# Tuning a minibinder against an Ada metal-binding domain protein

The target is a bacterial Ada DNA repair metal-binding domain-containing protein, possibly a single domain of it.

Target sequence: MTGYLLVGADGRSYRSAVPGTVGGHRSGKLYGRLDCPSALRALAAGGYAAHRVFFADEPTAVAAGYRPCAVCLPRAYRRWKAGLPVRPG

Starting minibinder, 94 residues: GARFTLRASAKAKGKVTVVDVNDNVLAQSTVKKNGRVDLTFEVDGTIQVINKTKKLVILRFFDAKGNLIDAQVVKPDKRQTVTLPPPPKDDDDQ

Predicted complex (target, then binder):
């Protein structure tokens, strides 16, 4: 069956019947809101789409090694920068 | 197909059109400068969003339950191809 292409905690892609709730940038290893202003700016500039991934949720993105976006998830970003445990954003 | 809603946010006036793979119009509307329009359509697979304005248009896609499932952009006078998942067909849910 087709479905939403998501990235799991192990960093590998899988198909899900449920849409992802956060987006990510594979090369930069960051995650954020699906409509993050920084992500939209990067999409407009070009080249970002090839690196874009989707996760079921924030804990999955963190387990996969992604850090929170400072723009759209500033609370989670401050925790991450301070070395504190994940989140909820 | 499944029902989706596109929320198109424009900076310049013009027209936003959603077409299927055969260029059949699924939905379209004019937009005003700094305006927003919601376009509802049914599709199973790939669409294109055509931006006939002079500026970037931000695209937000919602499923039938109102969940934001993707966000994209489309440059002036360009088409943006978007793949929307087929309707969920779970053996568990149906």
């Amino acid at each position: 069956m087709t479905g939403y292409l998501l990235v799991g905690a192990d960093g590998r892609s899988y198909r899900s019947a449920v849409p992802g709730t956060v987006g990510g940038h594979r090369s930069g290893k960051l995650y954020g809101r699906l409509d993050c202003p920084s992500a939209l700016r990067a999409l407009a500039a070009g080249g970002y789409a090839a690196h874009r991934v989707f996760f079921a949720d924030e804990p999955t993105a963190v387990a996969a090694g992604y850090r929170p976006c400072a723009v759209c998830l500033p609370r989670a970003y401050r925790r991450w920068k301070a070395g504190l445990p994940v989140r909820p954003g | 197909g499944a029902r989706f809603t596109l929320r198109a946010s424009a900076k310049a006036k013009g027209k936003v059109t959603v077409v299927d793979v055969n260029d059949n119009v699924l939905a379209q509307s004019t937009v005003k400068k700094n305006g927003r329009v919601d376009l509802t359509f049914e599709v199973d697979g790939t669409i294109q969003v055509i931006n006939k304005t002079k500026k970037l248009v931000i695209l937000r896609f919602f499923d039938a339950k109102g969940n934001l499932i993707d966000a994209q952009v489309v440059k002036p006078d360009k088409r943006q191809t978007v793949t929307l998942p087929p309707p969920p067909k779970d053996d568990d849910d149906q």

The target's site combines a nonpolar helical patch (Leu40, Leu43, Ala44), strand residues (Tyr4, Arg52, Phe54) and loop residues (Thr2, Gly3, Pro19, Gly20, Leu34, Asp35). All structures and binding effects here are computed, and none is measured.

Each candidate alters the parent, the best design so far. Swapped residues belong to the binder, and the partners they touch belong to the target.

## Leu56Phe/Lys75Tyr

In the binder's loops, Leu56 rests against target Ala44 and Lys75 grazes it. What do two aromatic rings do here?

Result: A large predicted loss, with no reliable placement of the binder. The rings may crowd the target helix.

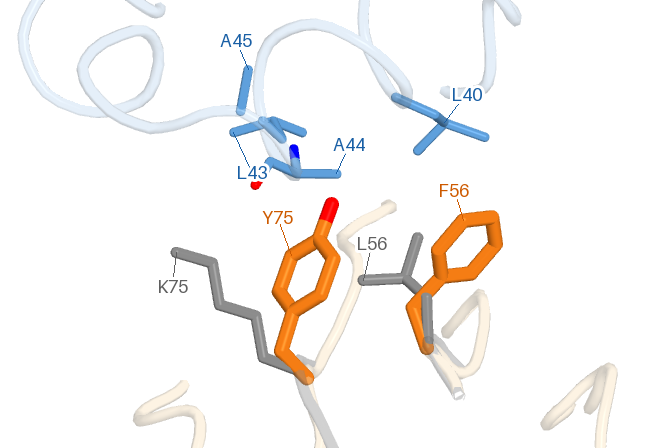
Leu56Phe/Lys75Tyr near target Leu43 and Ala44, with old side chains gray, new ones orange and target residues blue. Each close-up shows one of several predicted models, with close polar atoms joined by dashes; only those that persist from model to model count as bonds in the text.

## Ala71Trp/Val73Phe

On strand 7, Ala71 touches Asp35 and forms a backbone hydrogen bond to Arg52, while Val73 meets Leu40, Leu43 and Ala44. How do larger side chains fare?

Result: They are predicted to destabilize the complex severely, leaving its geometry uncertain. This strand probably lies too close to the target for such bulk.

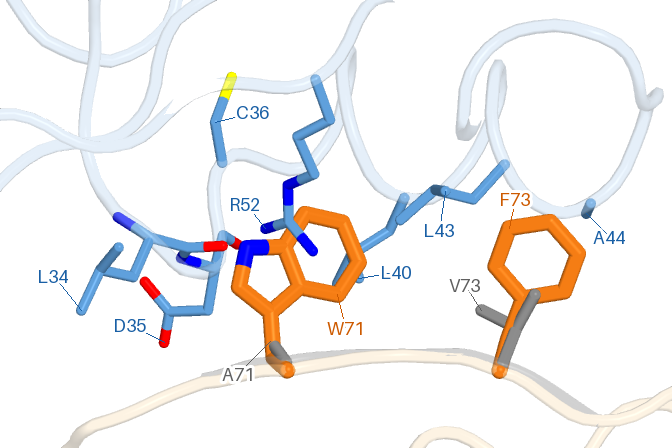
Ala71Trp/Val73Phe with target Asp35, Leu40, Leu43 and Arg52.

## Arg60Ile/Asp63Asn

Arg60 on strand 6 forms a salt bridge with Asp35, and loop residue Asp63 brushes Pro19. What happens when both become neutral?

Result: The candidate comes out far behind in the prediction, without a dependable binding mode. Losing the salt bridge is a plausible cause.

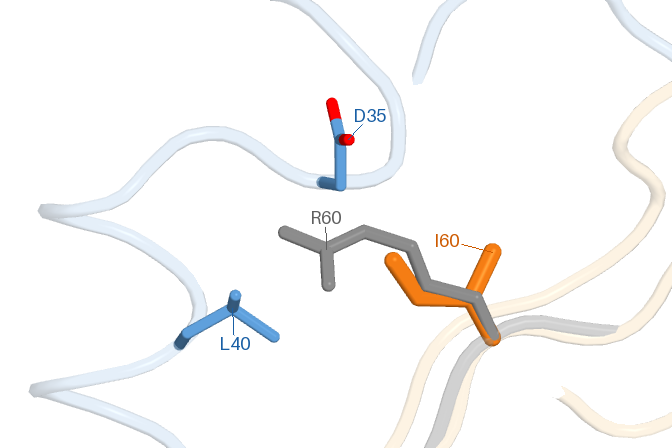
Arg60Ile beside target Asp35 and Leu40.

## Ala71Gln/Pro86Ile

Ala71 lies against Asp35 and bonds to Arg52, while loop residue Pro86 touches Thr2. How do glutamine and isoleucine compare?

Result: The pair is expected to hurt greatly, and no clear arrangement emerges. Glutamine may be too long, or the loop may miss proline's rigidity.

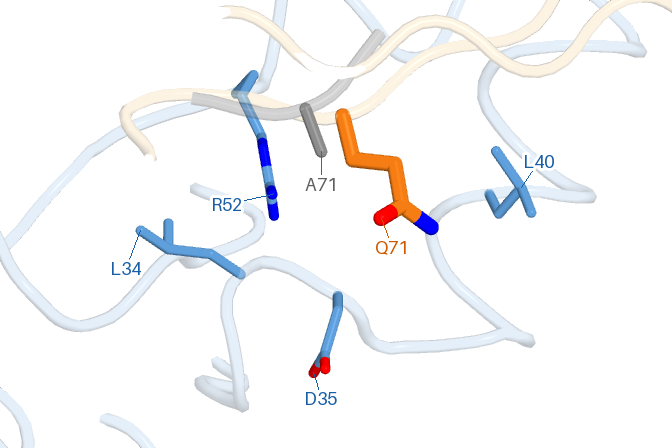
Ala71Gln among target Leu34, Asp35, Leu40 and Arg52.

## Asp70Asn/Pro87Ala

Asp70 on strand 7 forms a salt bridge with Arg52 and touches Phe54; loop residue Pro87 has no lasting partner. What follows from an amide and an alanine?

Result: A predicted gain, making this the parent. Asn70 hydrogen-bonds to Arg52, and Ala87 grazes Thr2. These contacts do not explain the gain, though a neutral amide may cost less to withdraw from water.

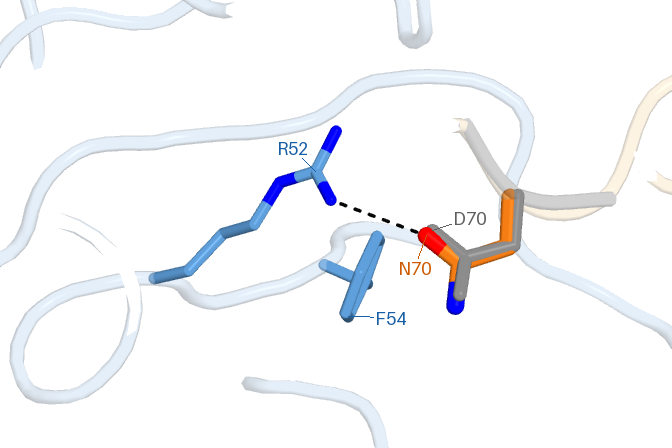
Asp70Asn with target Arg52 and Phe54.

## Leu68Met/Ile69Phe/Arg79Thr/Asp90Gly

Loop residue Leu68 meets Leu34 and Asp35, and Ile69 on strand 7 meets Tyr4 and Pro19. Arg79 (strand 8) and Asp90 (loop) lack regular partners. What do the four swaps do?

Result: They are predicted to stabilize the complex and are all carried forward. Met68 touches Leu34 and Phe69 keeps both partners, although contacts from Leu56 to target Ala44 and Pro85 to target Gly3 fade. A ring may suit tyrosine and proline surfaces, but no swap is isolated.

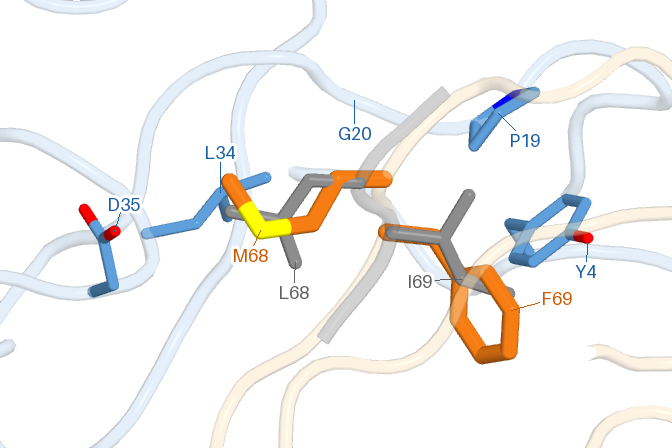
Leu68Met/Ile69Phe with target Tyr4, Pro19, Leu34 and Asp35.

## Arg60Gln/Asp91Glu

Arg60 pairs with Asp35, while loop residue Asp91 makes no consistent contact. How does glutamine fare, alongside a longer acid in the tail?

Result: This candidate falls far behind in the prediction. Gln60 hydrogen-bonds to Asp35 and Glu91 stays free, suggesting that a neutral bond cannot replace this charge pair.

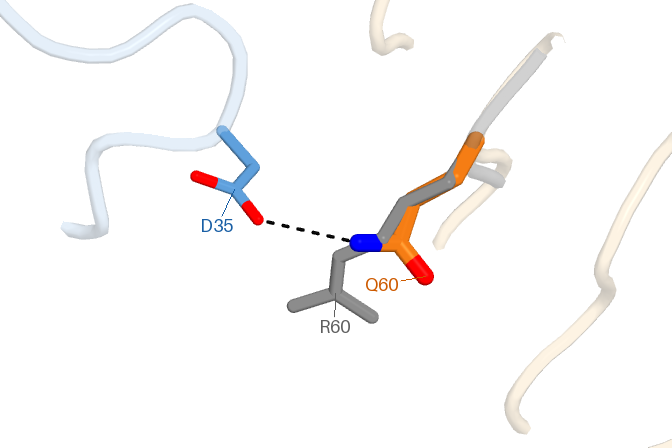
Arg60Gln facing target Asp35.

## Phe4Tyr/Arg60Tyr/Asn70Gln/Val73Ala

Binder Phe4, on strand 1, skims target Tyr4. Arg60 pairs with Asp35, Asn70 engages Arg52 and Phe54, and Val73 covers the helical patch. What if all four change?

Result: The predicted loss is large. The binder shifts, gaining contacts elsewhere but losing Ala71's backbone bond to Arg52. Its new Tyr4 has no stable partner, Tyr60 touches Asp35 without a salt bridge, Gln70 only grazes Leu34 and Phe54, and Ala73 retains just Leu40. Several anchors probably weaken together.

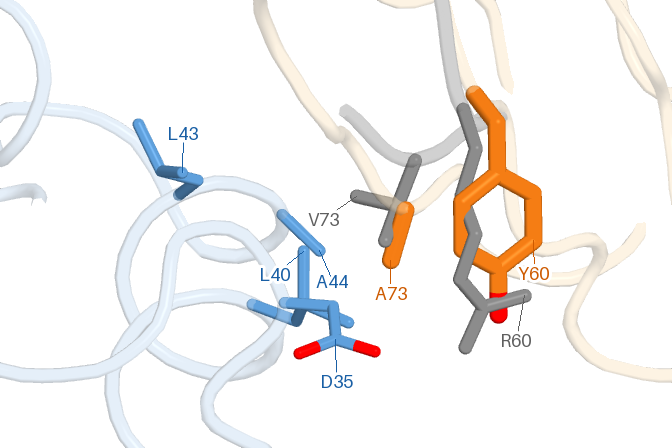
Arg60Tyr/Val73Ala with target Asp35, Leu40, Leu43 and Ala44.

## Leu56Met/Phe69Trp/Asn70Gln/Ala87Ser

Leu56 brushes Ala44, Phe69 meets Tyr4 and Pro19, Asn70 bonds to Arg52, and Ala87 skims Thr2. What comes of a somewhat longer or larger side chain at each?

Result: The set is expected to hurt substantially. Met56 settles against Ala44 and Trp69 keeps both partners, but Ser87 leaves Thr2 and Gln70 retains only Phe54. The longer amide may be poorly placed for Arg52.

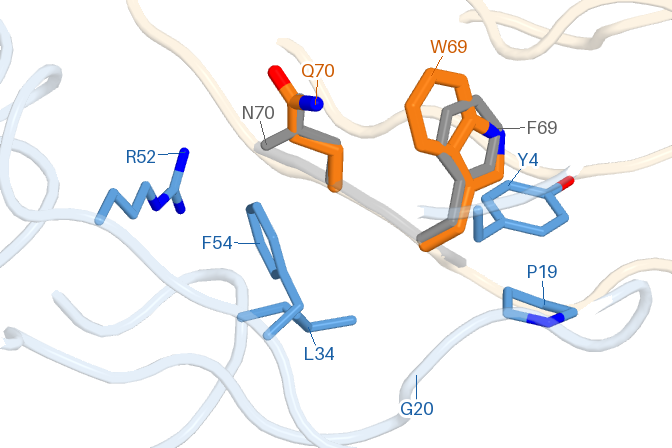
Phe69Trp/Asn70Gln with target Tyr4, Pro19, Arg52 and Phe54.

## Leu56Phe/Met68Gln

Leu56 lightly touches Ala44, and Met68 leans on Leu34. How do a ring and an amide fare in these loops?

Result: They are predicted to destabilize the complex strongly. Both keep the old contacts, so the cause is unclear; polar glutamine may be a poor neighbor for Leu34.

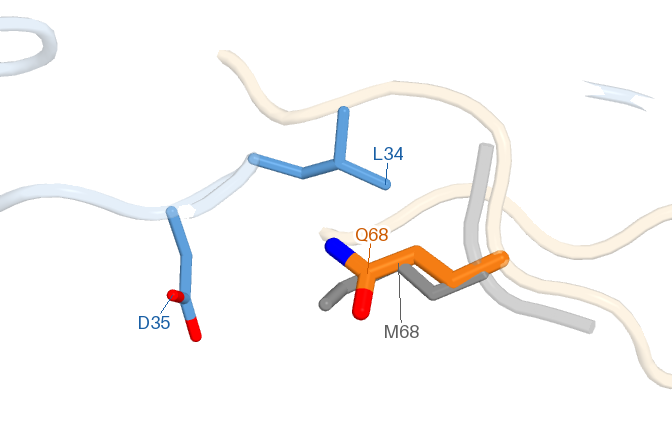
Met68Gln beside target Leu34 and Asp35.

## Phe69Leu/Asp91Thr

Phe69 spans Tyr4 and Pro19, while Asp91 has no fixed partner. What do leucine and threonine bring?

Result: A large predicted loss. Leu69 keeps Pro19 but loses Tyr4, and Thr91 stays unengaged. The missing aromatic contact is a likely contributor.

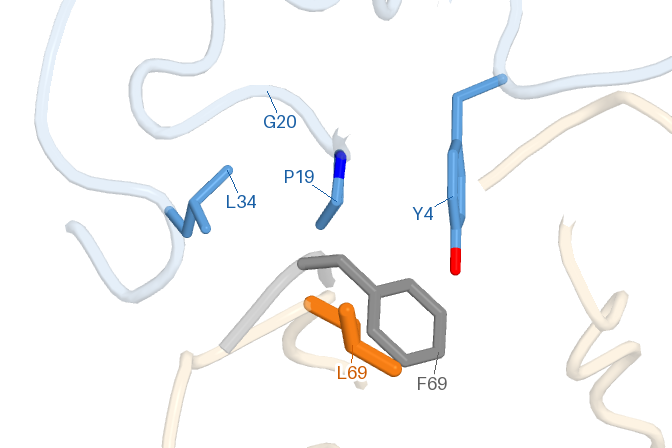
Phe69Leu near target Tyr4 and Pro19.

## Asp63Glu/Lys75Leu

Asp63 skims Tyr4 and Pro19. Lys75 touches Ala44 and hydrogen-bonds to its backbone. How do a longer acid and a nonpolar side chain compare?

Result: The candidate comes out ahead in the prediction and becomes the parent. Glu63 keeps the light contacts, and Leu75 rests on Ala44 without the hydrogen bond. Met68 regains target Asp35, and Pro85 regains target Gly3. Leucine may better match the nonpolar helix surface, though either swap could contribute.

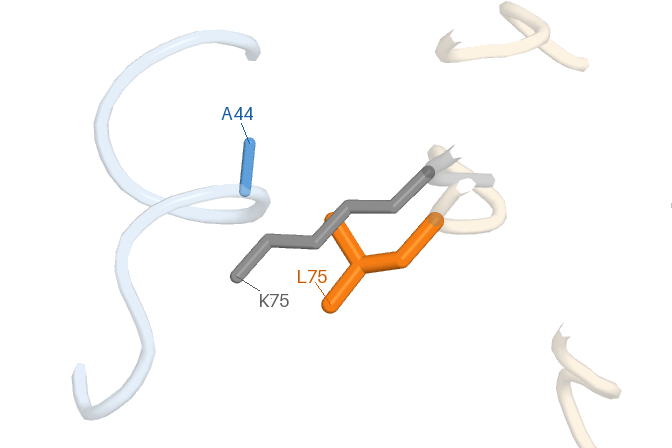
Lys75Leu beside target Ala44.

## Phe69His/Ala71Pro

Phe69 lies against Tyr4 and Pro19, and Ala71's backbone bonds to Arg52. What do histidine and proline do to this strand?

Result: The predicted loss is steep, and the binder cannot be placed reliably. Proline lacks a backbone NH and may distort the strand, while histidine offers a more polar ring.

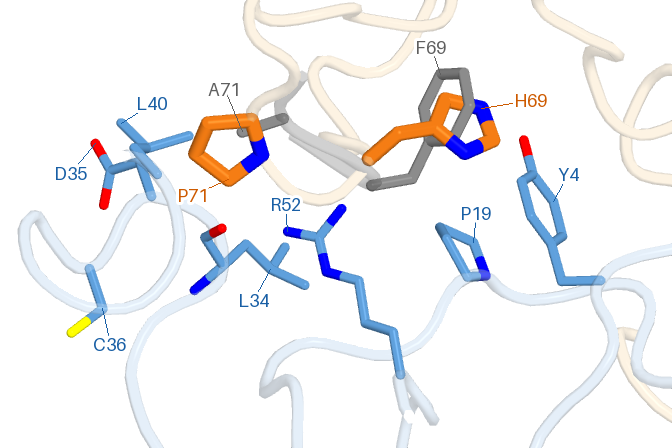
Phe69His/Ala71Pro with target Tyr4, Pro19, Asp35 and Arg52.

## Ile58Gln/Arg60Leu

On strand 6, nonpolar Ile58 meets Leu40 and charged Arg60 meets Asp35. What if the first turns polar and the second nonpolar?

Result: This is expected to hurt badly. Gln58 still reaches Leu40, but Leu60 hardly meets Asp35, and other contacts lapse, including Asn70's with target Phe54. Both replacements seem chemically mismatched to their partners.

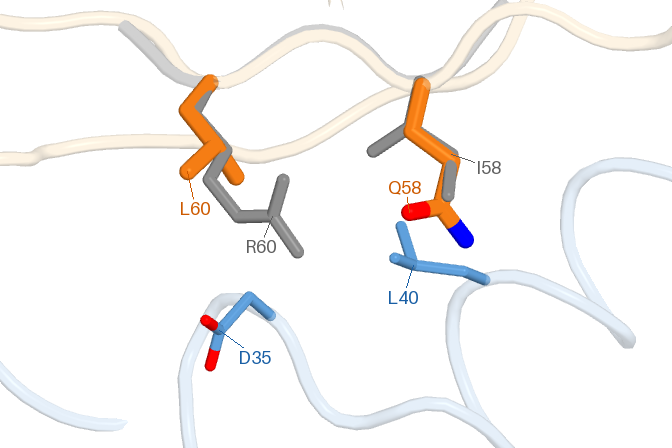
Ile58Gln/Arg60Leu with target Asp35 and Leu40.

## Leu56Ala/Glu63Ala

Leu56 grazes Ala44, and Glu63 grazes Tyr4 and Pro19. What does trimming both do?

Result: The candidate lands far behind in the prediction. Ala56 loses contact, Ala63 brushes only Tyr4, and Pro85 leaves target Gly3. Such small changes do not readily explain so large an effect.

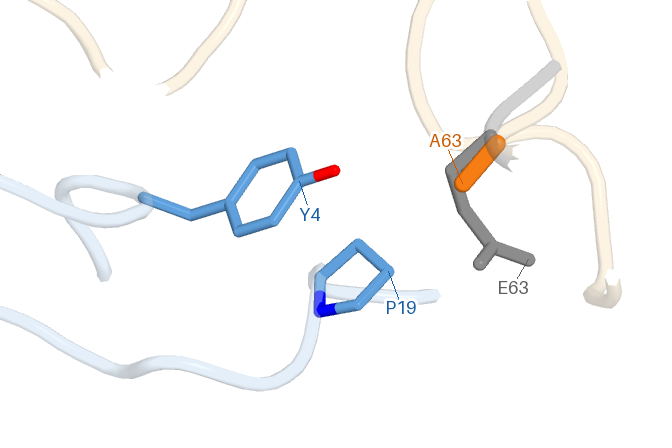
Glu63Ala near target Tyr4 and Pro19.

## Phe4Glu/Ile58Val

Binder Phe4 skims target Tyr4, and Ile58 sits against Leu40. How do an acid and a shorter branched side chain fare?

Result: A heavy predicted loss, with no trustworthy model of the complex. Glutamate might disturb the binder's fold, or valine might cover Leu40 less well.

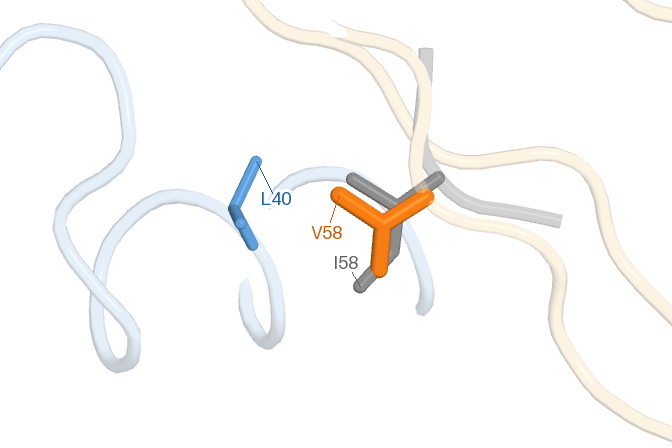
Ile58Val beside target Leu40.

## Phe69Ile/Asn70Asp

Phe69 touches Tyr4 and Pro19, and Asn70 engages Arg52 and Phe54. What happens when both revert to their starting identities?

Result: The candidate comes out behind in the prediction. Ile69 keeps both partners, Asp70 restores the salt bridge to Arg52, and Pro86 trades target Thr2 for Tyr4 and Phe54. The contacts offer no clear reason, but the outcome agrees with the earlier gains involving these positions.

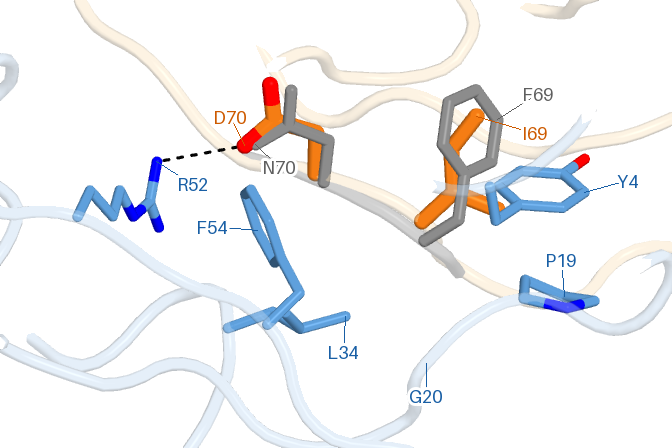
Phe69Ile/Asn70Asp with target Tyr4, Pro19, Arg52 and Phe54.

## Asn70Val/Pro85Asn

Asn70 hydrogen-bonds to Arg52, and loop residue Pro85 lies over Gly3 and Tyr4. What do valine and asparagine change?

Result: They are predicted to destabilize the complex greatly, and the binder's position is unresolved. Valine's side chain cannot hydrogen-bond, and removing proline may loosen the loop.

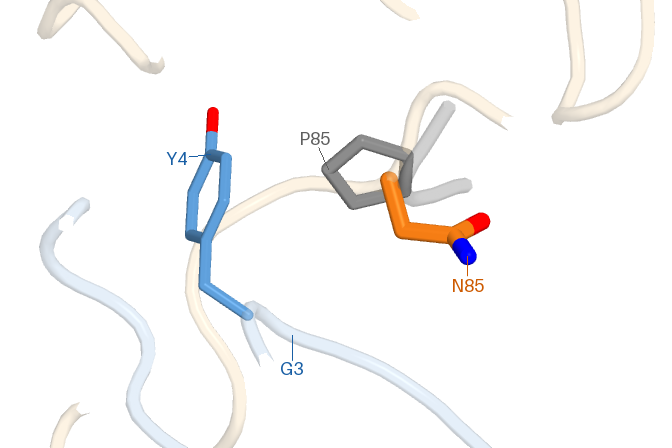
Pro85Asn near target Gly3 and Tyr4.

## Met68Ala/Asn70Val

Met68 covers Leu34 and Asp35, while Asn70 meets Arg52 and Phe54. How do two small nonpolar residues compare?

Result: The pair is expected to hurt considerably, and no convincing binding mode appears. Shortening methionine and removing the amide probably sacrifice both packing and a hydrogen bond.

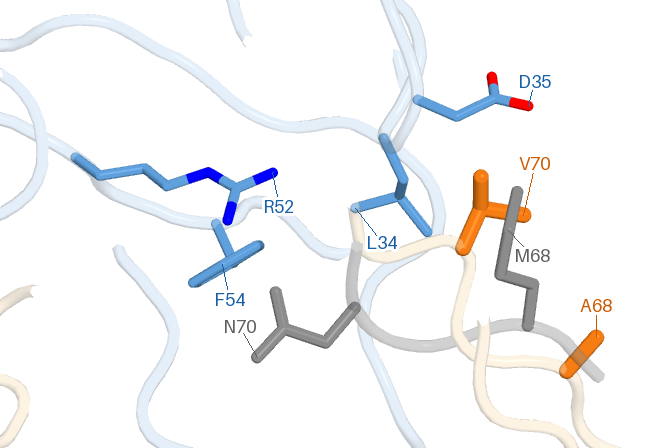
Met68Ala/Asn70Val with target Leu34, Asp35, Arg52 and Phe54.

## What the predictions favor

The best design carries Asp63Glu/Leu68Met/Ile69Phe/Asp70Asn/Lys75Leu/Arg79Thr/Pro87Ala/Asp90Gly. It comes out far ahead of the start in the prediction, with a confidently modelled interface.

Final sequence: GARFTLRASAKAKGKVTVVDVNDNVLAQSTVKKNGRVDLTFEVDGTIQVINKTKKLVILRFFEAKGNMFNAQVVLPDKTQTVTLPPAPKGDDDQ

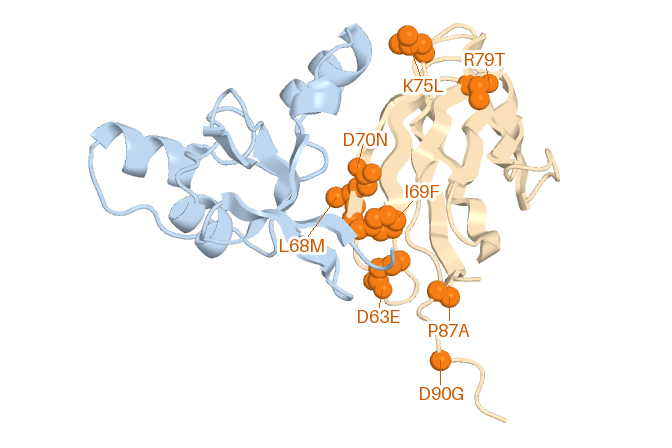
The final complex, with the target pale blue, the binder pale orange and side chains that differ from the start as orange spheres.

Because swaps always come in groups, preferences at single positions are inferences. Strands 6 and 7 carry the modelled interface. At its polar center, the predictions favor positively charged Arg60 opposite target Asp35, the short amide of Asn70 by target Arg52, and a small Ala71 whose backbone also bonds to that arginine.

Around this center they favor nonpolar side chains of fitting size: branched Ile58, Val73 and Leu75 on the target helix, Met68 on target Leu34, aromatic Phe69 against target Tyr4 and Pro19, and Pro85 and Pro86 along the target's N-terminal stretch.

The predictions argue against neutralizing binder position 60, placing bulk or proline at 71, substituting glutamine or valine at 70, resizing Val73 or replacing Phe69. Even the lightly engaged Leu56 deserves caution, since every candidate that changes it shows a large predicted loss.